# Shaping a nanobody against a bacterial N-acetyltransferase

The target is a bacterial N-acetyltransferase, or possibly one domain of it. Its binding site combines strands near the start of the chain, which offer backbone hydrogen bonds, with a helical surface of mixed nonpolar, polar and charged side chains.

Target sequence: MSEHVLKHNQKENKYEFHIDGHIAYITYDNQDGVLHLTHTIVPDALAGKGLAKKLTIAVMNEIELQGLKVQPQCSYIVAFMEKNPEYQHLQG

Starting nanobody (VHH): QLQLVESGGGLVQAGGSMRLSCAASGTLSRISMGWHRQAPGKQRELVAKIIQGVIMYDDSVKGRFTISRDNTKNTVYLQMNSLKVEDTAVYYCAAYVRGPRVEEYWGQGTQVTVSS

Here is the predicted structure of the unmutated complex.
Amino acid sequence: MSEHVLKHNQKENKYEFHIDGHIAYITYDNQDGVLHLTHTIVPDALAGKGLAKKLTIAVMNEIELQGLKVQPQCSYIVAFMEKNPEYQHLQG
Amino acid sequence: QLQLVESGGGLVQAGGSMRLSCAASGTLSRISMGWHRQAPGKQRELVAKIIQGVIMYDDSVKGRFTISRDNTKNTVYLQMNSLKVEDTAVYYCAAYVRGPRVEEYWGQGTQVTVSS
């Protein structure tokens, strides 16, 4: 299983994977401990590696450990939450 | 119950290296593991963690510390290179059990002292 390093860019409200000089990321707005997940971006150079799913899982796990909640706004993440019931308790 | 056994701490000169180990025994549920540290007079803060093959580092250790995990032994390691005096702290192994409420389990801690 490949290991990826998740970087939390607090200044820009992003969670990022930095891979081969490219950045895949999820943006958010924090509204009183509910993170509104607005965009999921995987550059074309990183396509075909399953990174959108891996990044979403990493972000959901981190939010859970921080005791925060999510509001999916990005269509990818909305679909992800529907397909992965173990994360549905995070909706706030 | 999950138990965590830490080893590897001690005294090291600045610029040196040290490796910490933490073995988990007990339940095999969805366990994520990591390291925290507590410097004198400060709150316990994250150093590094691994959750389902994804690693996070505190910015202060990025590029100097490497976390790794041997799932066959339920053991997590922290390789600490280029140590600085400000890395002096008690280092705690932590395990996180996912569920409706996240449960945290902690080791007893191991002292790391970096002398100038």

None of these binders has been made or tested, so all structures and outcomes are computed rather than measured. Numbering runs sequentially along each chain and follows no antibody convention.

At the start, the binder's CDR2 loop pairs with the backbone of target H4 and L6 and reaches the helix around target N61. CDR3 meets the same helix at target E64 and L65. Each step changes the best design so far and is compared with it.

## The helix face and the strand edge

Would swapping the starting design for the Y96V variant improve our hit against the target? No, it is a large predicted setback. Binder Y96, in CDR3, rests against target L65, and with valine the complex cannot be modelled reliably. Valine is nonpolar but much shorter, so it probably cannot cover the leucine as the aromatic ring does.

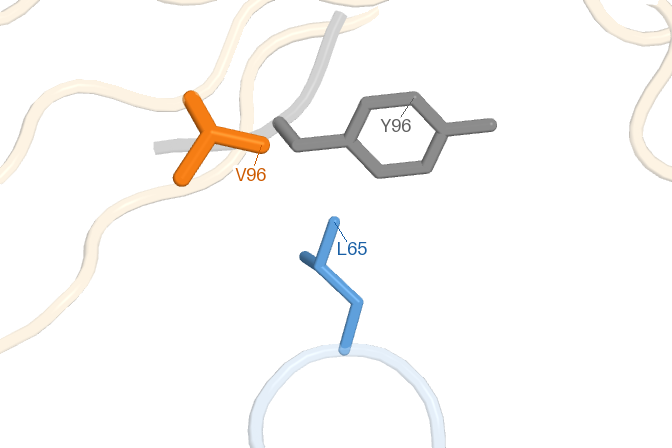
Y96V is shown beside target L65, with the old side chain gray, the new one orange and the target's residues blue. Dashes in these pictures mark polar contacts in a single prediction; the text counts only contacts that most of the models share.

Does M56R weaken the interaction between the binder and the target? Yes, the predicted interaction is far weaker. Binder M56, in CDR2, lies against target L6 and E62, while the arginine variant has no dependable placement. Arginine could in principle pair with the glutamate, but its broad, charged tip may fit poorly beside the leucine.

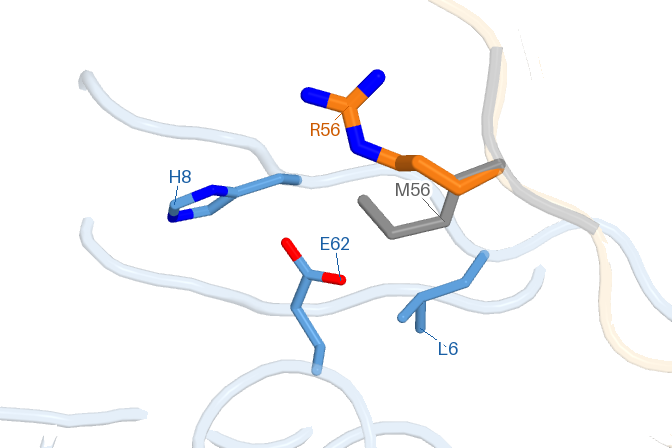
M56R is laid onto the earlier design's pose, near target L6, H8 and E62.

If we swap in G53N, does the binder hold onto the target any differently? Yes, it is predicted to lose hold. Binder G53, in CDR2, makes a backbone hydrogen bond with target H4, and the variant's contacts are uncertain. Glycine fits tight spaces and unusual backbone angles, and either may matter here.

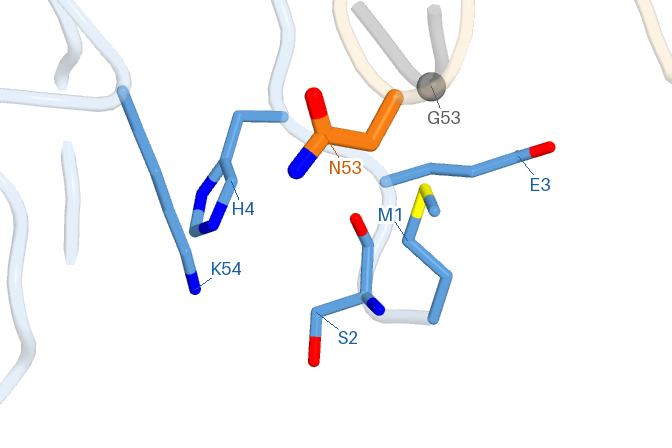
G53N is laid onto the earlier design's pose, with target M1, S2, E3, H4 and K54.

Would Q52L give us a better hit? No, the prediction is a large setback. Binder Q52, in CDR2, hydrogen-bonds to target N61, and the leucine variant finds no convincing position on the target. A leucine side chain cannot make that bond, which suggests that this spot needs a polar group.

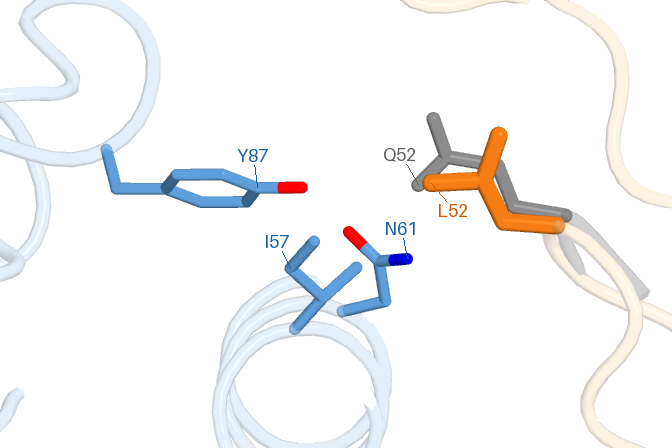
Q52L is overlaid on the earlier design's pose, beside target I57, N61 and Y87.

Does G53K/R98S weaken the interaction? Yes, the modelled interaction is far weaker. The pair replaces the CDR2 glycine next to target H4 and removes the CDR3 arginine that forms a salt bridge with target E64. No reliable complex emerges. Crowding at the strand and loss of the charge pair are both plausible causes, but their shares cannot be separated.

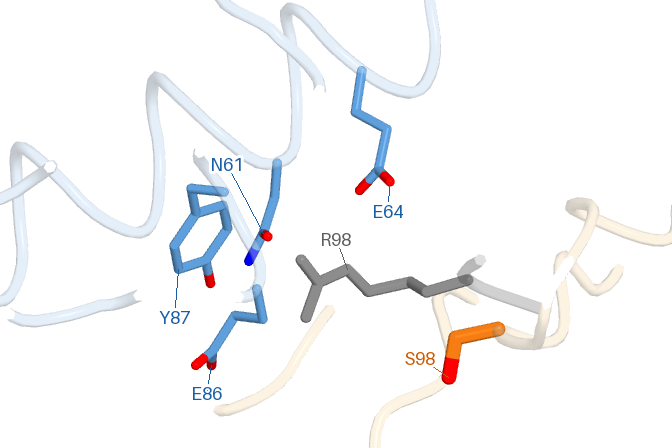
R98S is overlaid on the earlier design's pose, with target N61, E64, E86 and Y87.

With Y57F, does the binder hold on any differently? Not really; the predicted hold is about the same, and the starting design stays. Either ring at this CDR2 position only grazes target V5, so the tyrosine hydroxyl seems to add little.

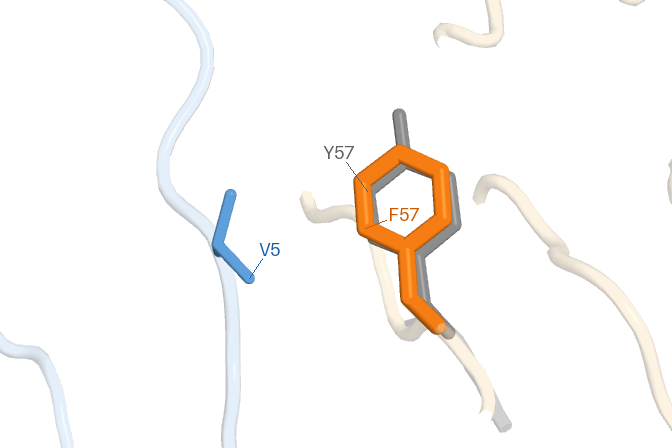
Y57F is shown next to target V5.

Would the R30K/V54N variant improve our hit? No, it is a large computed setback. Binder R30, in CDR1, only brushes target E86, whereas binder V54, in CDR2, nestles against target L6, F17 and A58. The variant cannot be placed with confidence. A polar amide in that nonpolar patch is the likelier problem, although neither change is tried alone.

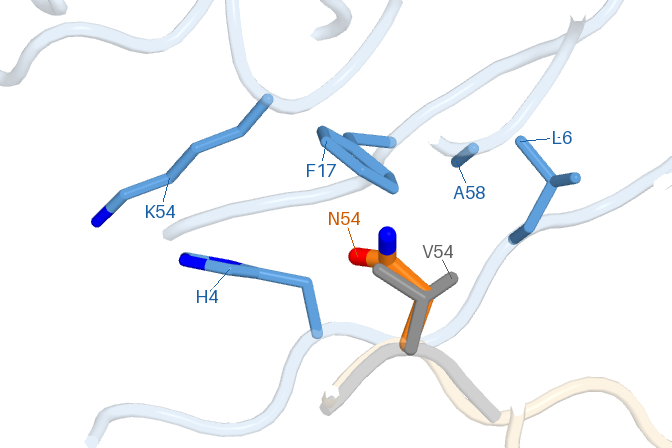
V54N is laid onto the earlier design's pose, among target H4, L6, F17, K54 and A58.

## CDR2 and CDR3 around target N61

Does Q52D weaken the interaction? No, the predicted interaction tightens greatly, and this variant becomes the best design so far. Aspartate at binder position 52 hydrogen-bonds to target N61, just as glutamine does. Its shorter side chain may suit the loop in this particular design, but the contacts do not explain the size of the gain.

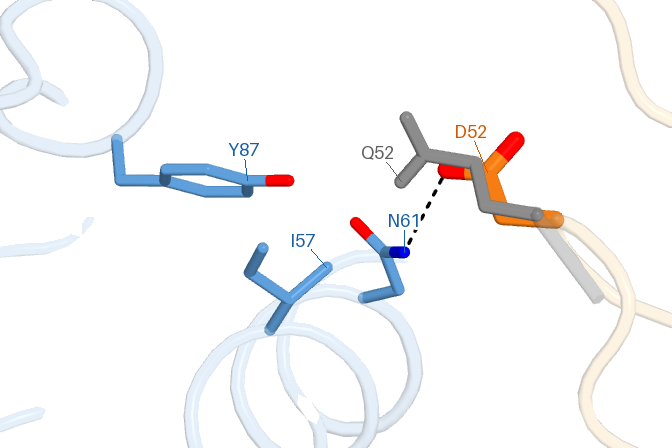
Q52D is shown with target I57, N61 and Y87.

If we swap in V102L/E103R, does the binder hold on differently? Yes, it is predicted to hold on far better, and both CDR3 changes carry forward. Binder V102 lies against target E64 and L65. Leucine keeps those contacts, reaches target N61 and adds a backbone hydrogen bond to target E64. Binder position 103 has no lasting target contact before or after.

Elsewhere, binder R101 settles against target H89, while binder M56 loses touch with target L6. The longer leucine plausibly fills out the helix face, though the charge reversal next door could also contribute.

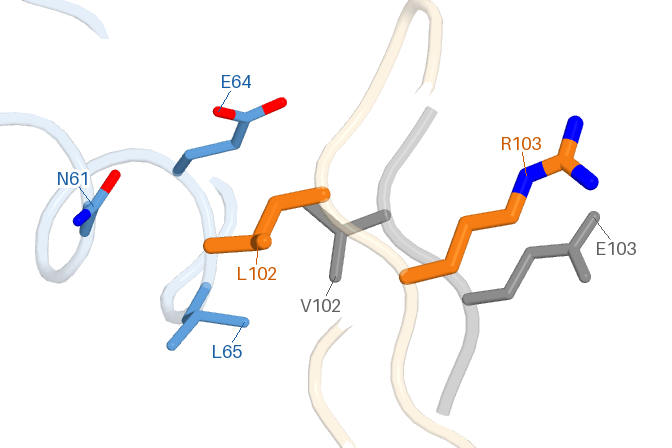
V102L/E103R is shown with target N61, E64 and L65.

Would swapping the best design so far for the G53A variant improve our hit? No, it is a large predicted setback. In this design binder G53 lightly touches target E3 and H4. Alanine brushes those and target S2, and the binder shifts on the target. Even a methyl group appears to disturb the fit, in keeping with the earlier replacements of this glycine.

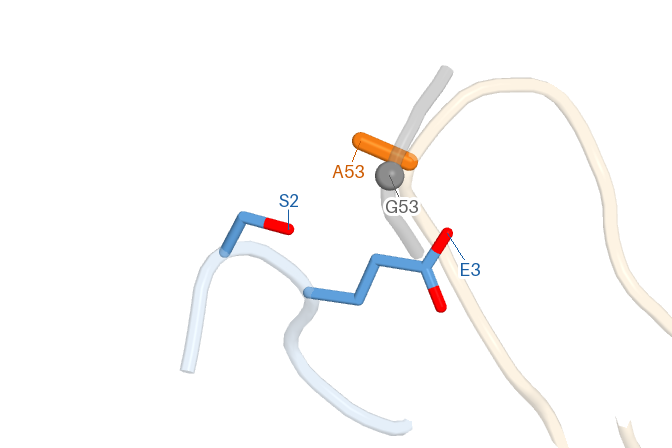
G53A is shown near target S2 and E3.

Does S32G/D52Q weaken the interaction? No, the computed interaction tightens, and both changes are kept. Binder position 32, in CDR1, makes no steady contact as serine or glycine. Binder position 52 returns to glutamine and still hydrogen-bonds to target N61.

The contacts leave this gain unexplained. Glycine might let the loops settle differently, and so alter which residue suits position 52, but this step isolates neither change.

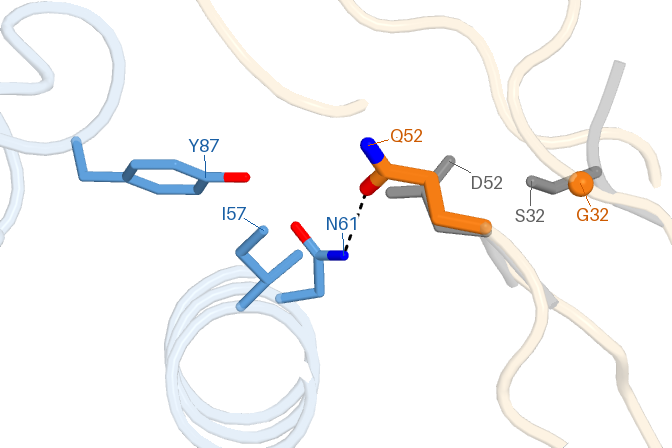
S32G/D52Q is shown with target I57, N61 and Y87.

## Around target L65 and E62

With S29T/E104A, does the binder hold on any differently? Not really; the modelled hold is much as before, and the pair is not kept. Binder position 29, in CDR1, has no steady target contact either way. Binder E104, in CDR3, leans on target L65, and alanine gives up that contact, which therefore seems dispensable.

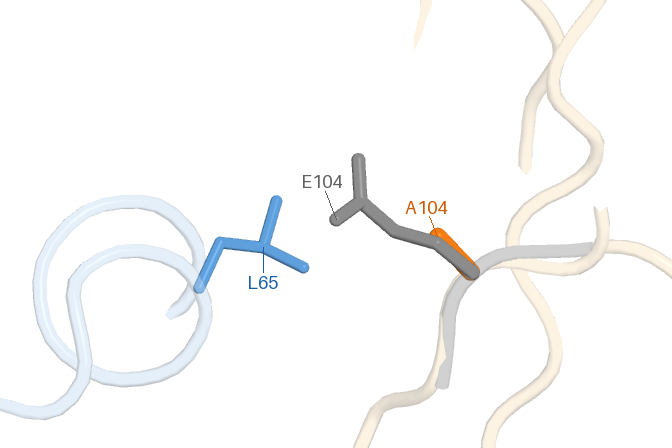
E104A is shown beside target L65.

Would I51N give us a better hit? No, it is a predicted setback. Binder I51, in CDR2, by now only skims target N61 and L65. Asparagine retains just the light touch on N61, and neighbouring binder Q52 loses its hydrogen bond to that residue. Isoleucine may therefore help by holding the loop in position.

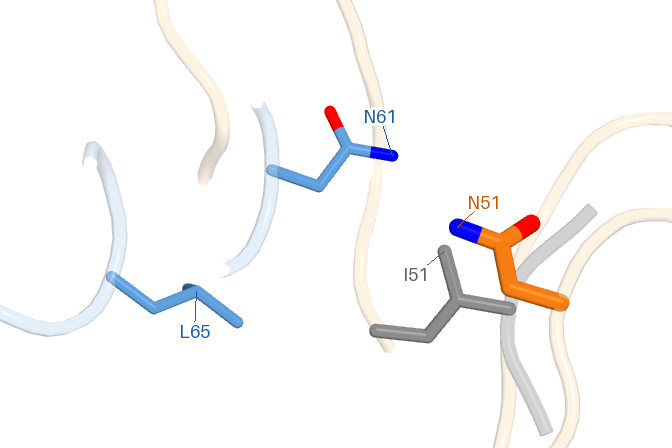
I51N is shown with target N61 and L65.

Does K49E/R101T weaken the interaction? No, the predicted interaction is essentially unaffected, and the best design so far stays. In CDR2, the salt bridge from binder K49 to target E62 gives way to neighbouring negative charges. In CDR3, binder R101 rests on target H89, whereas threonine only grazes target E64 and H89.

Binder M56 also gains contact with target H8, and binder framework residue K62 comes near the like-charged target K7. Most of this looks unfavorable, so the contacts do not readily explain the even result.

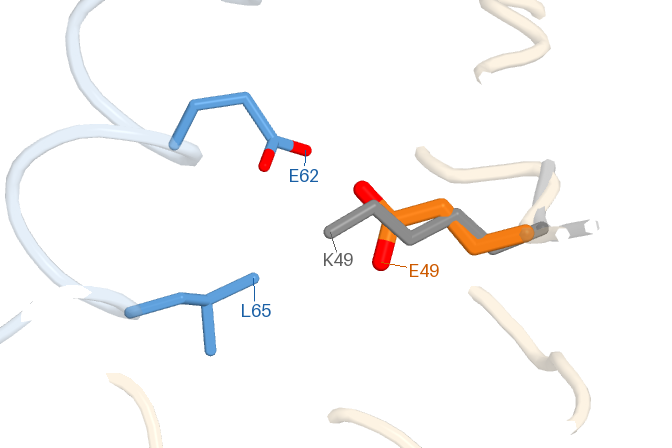
K49E is shown with target E62 and L65.

If we swap in M56K, does the binder hold on differently? Not really; the expected hold is about the same, and methionine stays. Both side chains lie against target E62. Positive charge alone thus seems unable to explain the earlier arginine result. Lysine's tip is slimmer, and binder position 56 no longer rests on target L6 in this design, so shape or context may account for the difference.

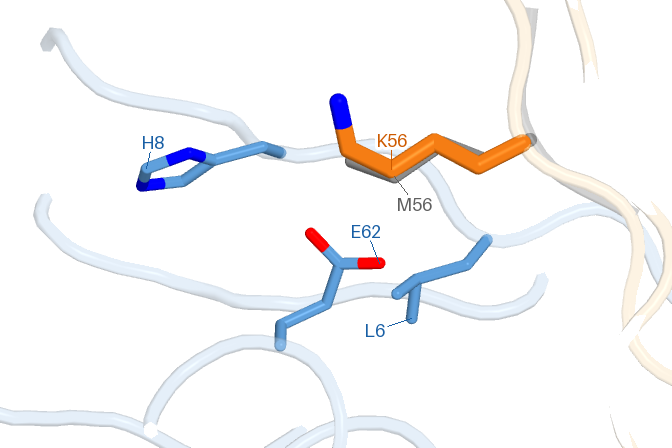
M56K is shown with target L6, H8 and E62.

## The paired strand and the CDR3 loop

Would the Q52D/I55T variant improve our hit? No, it is a computed setback. This time aspartate at binder position 52 loses the hydrogen bond to target N61 and merely brushes target I57 and N61. Binder I55, also in CDR2, lies against target E3 and V5. Threonine trades that packing for a hydrogen bond to E3, while keeping the backbone bonds to target H4 and L6.

Binder K62 again approaches target K7. Since aspartate is favored in an earlier design, the cost could come from threonine, from the altered setting of position 52, or from both.

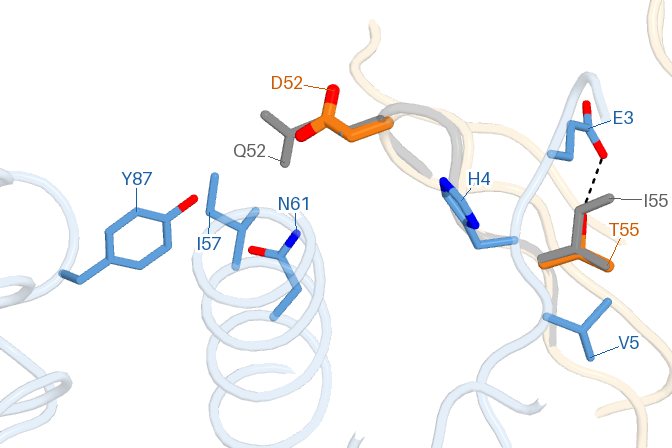
Q52D/I55T is shown with target E3, H4, V5, I57, N61 and Y87.

Does E104I weaken the interaction? No, the modelled interaction is essentially unchanged, and glutamate stays. Isoleucine at this CDR3 position meets target L65 just as glutamate does. Together with the alanine variant, this suggests a tolerant position where extra nonpolar surface earns little.

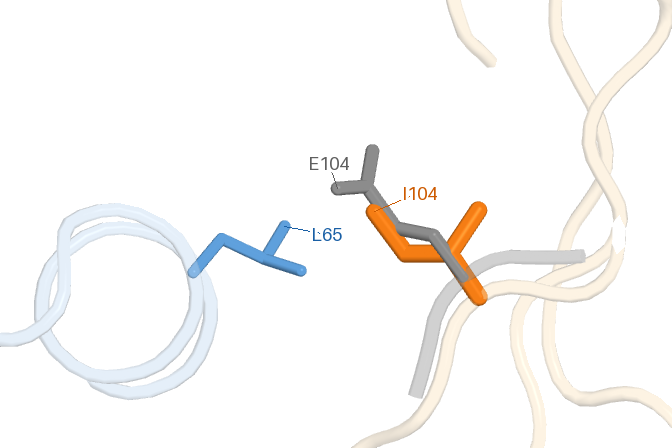
E104I is shown next to target L65.

With S29T/P100Y, does the binder hold on any differently? Not really; the predicted hold is as before, and neither change is kept. Binder position 29 again makes no lasting contact. Binder P100, in CDR3, skims target E64 and H89, and tyrosine skims only H89, so the larger ring apparently finds little to rest on.

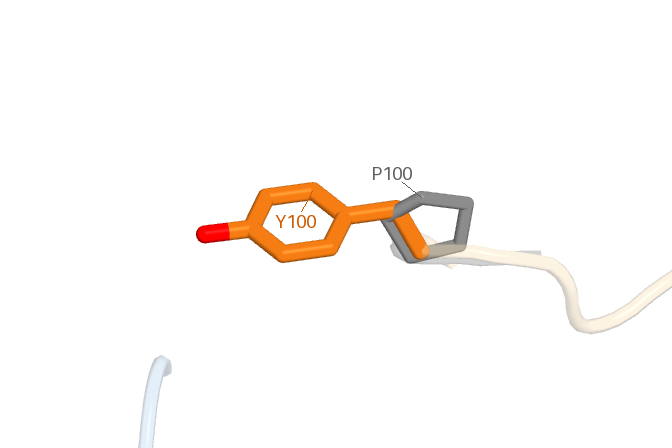
P100Y is shown with no target residue close enough to be drawn.

## The interface as a whole

The best design overall comes from the S32G/D52Q step and is predicted to bind far better than the start. It carries S32G/V102L/E103R, with position 52 back at its original glutamine, and its interface is modelled with confidence.

Final nanobody: QLQLVESGGGLVQAGGSMRLSCAASGTLSRIGMGWHRQAPGKQRELVAKIIQGVIMYDDSVKGRFTISRDNTKNTVYLQMNSLKVEDTAVYYCAAYVRGPRLREYWGQGTQVTVSS

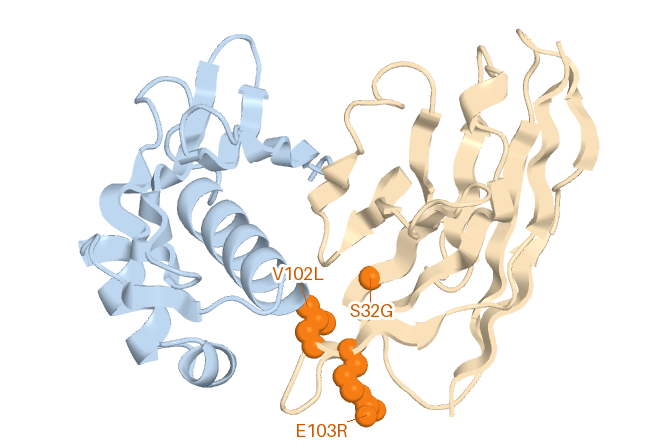
The whole final complex is shown with the target pale blue, the binder pale orange and the side chains that differ from the start as orange spheres.

What does this target want from a binder? Along the strand, the predictions favor a CDR2 whose backbone pairs with target H4 and L6. That means glycine at binder position 53, a nonpolar V54 against target F17 and A58, and probably a nonpolar I55 over target E3 and V5.

On the helix, they favor a hydrogen-bonding side chain at binder position 52 facing target N61, apparently supported by binder I51. The choice between glutamine and aspartate seems to depend on the rest of the design. They also favor the aromatic binder Y96 on target L65, and binder L102, introduced together with R103, across target N61, E64 and L65. Binder R98 bonds to target N61 and E64, though its value is never isolated.

The predictions argue against any side chain at binder position 53, leucine at 52, valine at 96, arginine at 56, and asparagine at 51 or, probably, 54. The changes tried at binder positions 29, 49, 57, 100, 101 and 104 make little predicted difference, so the priority is to preserve the strand pairing and the close fit on the helix.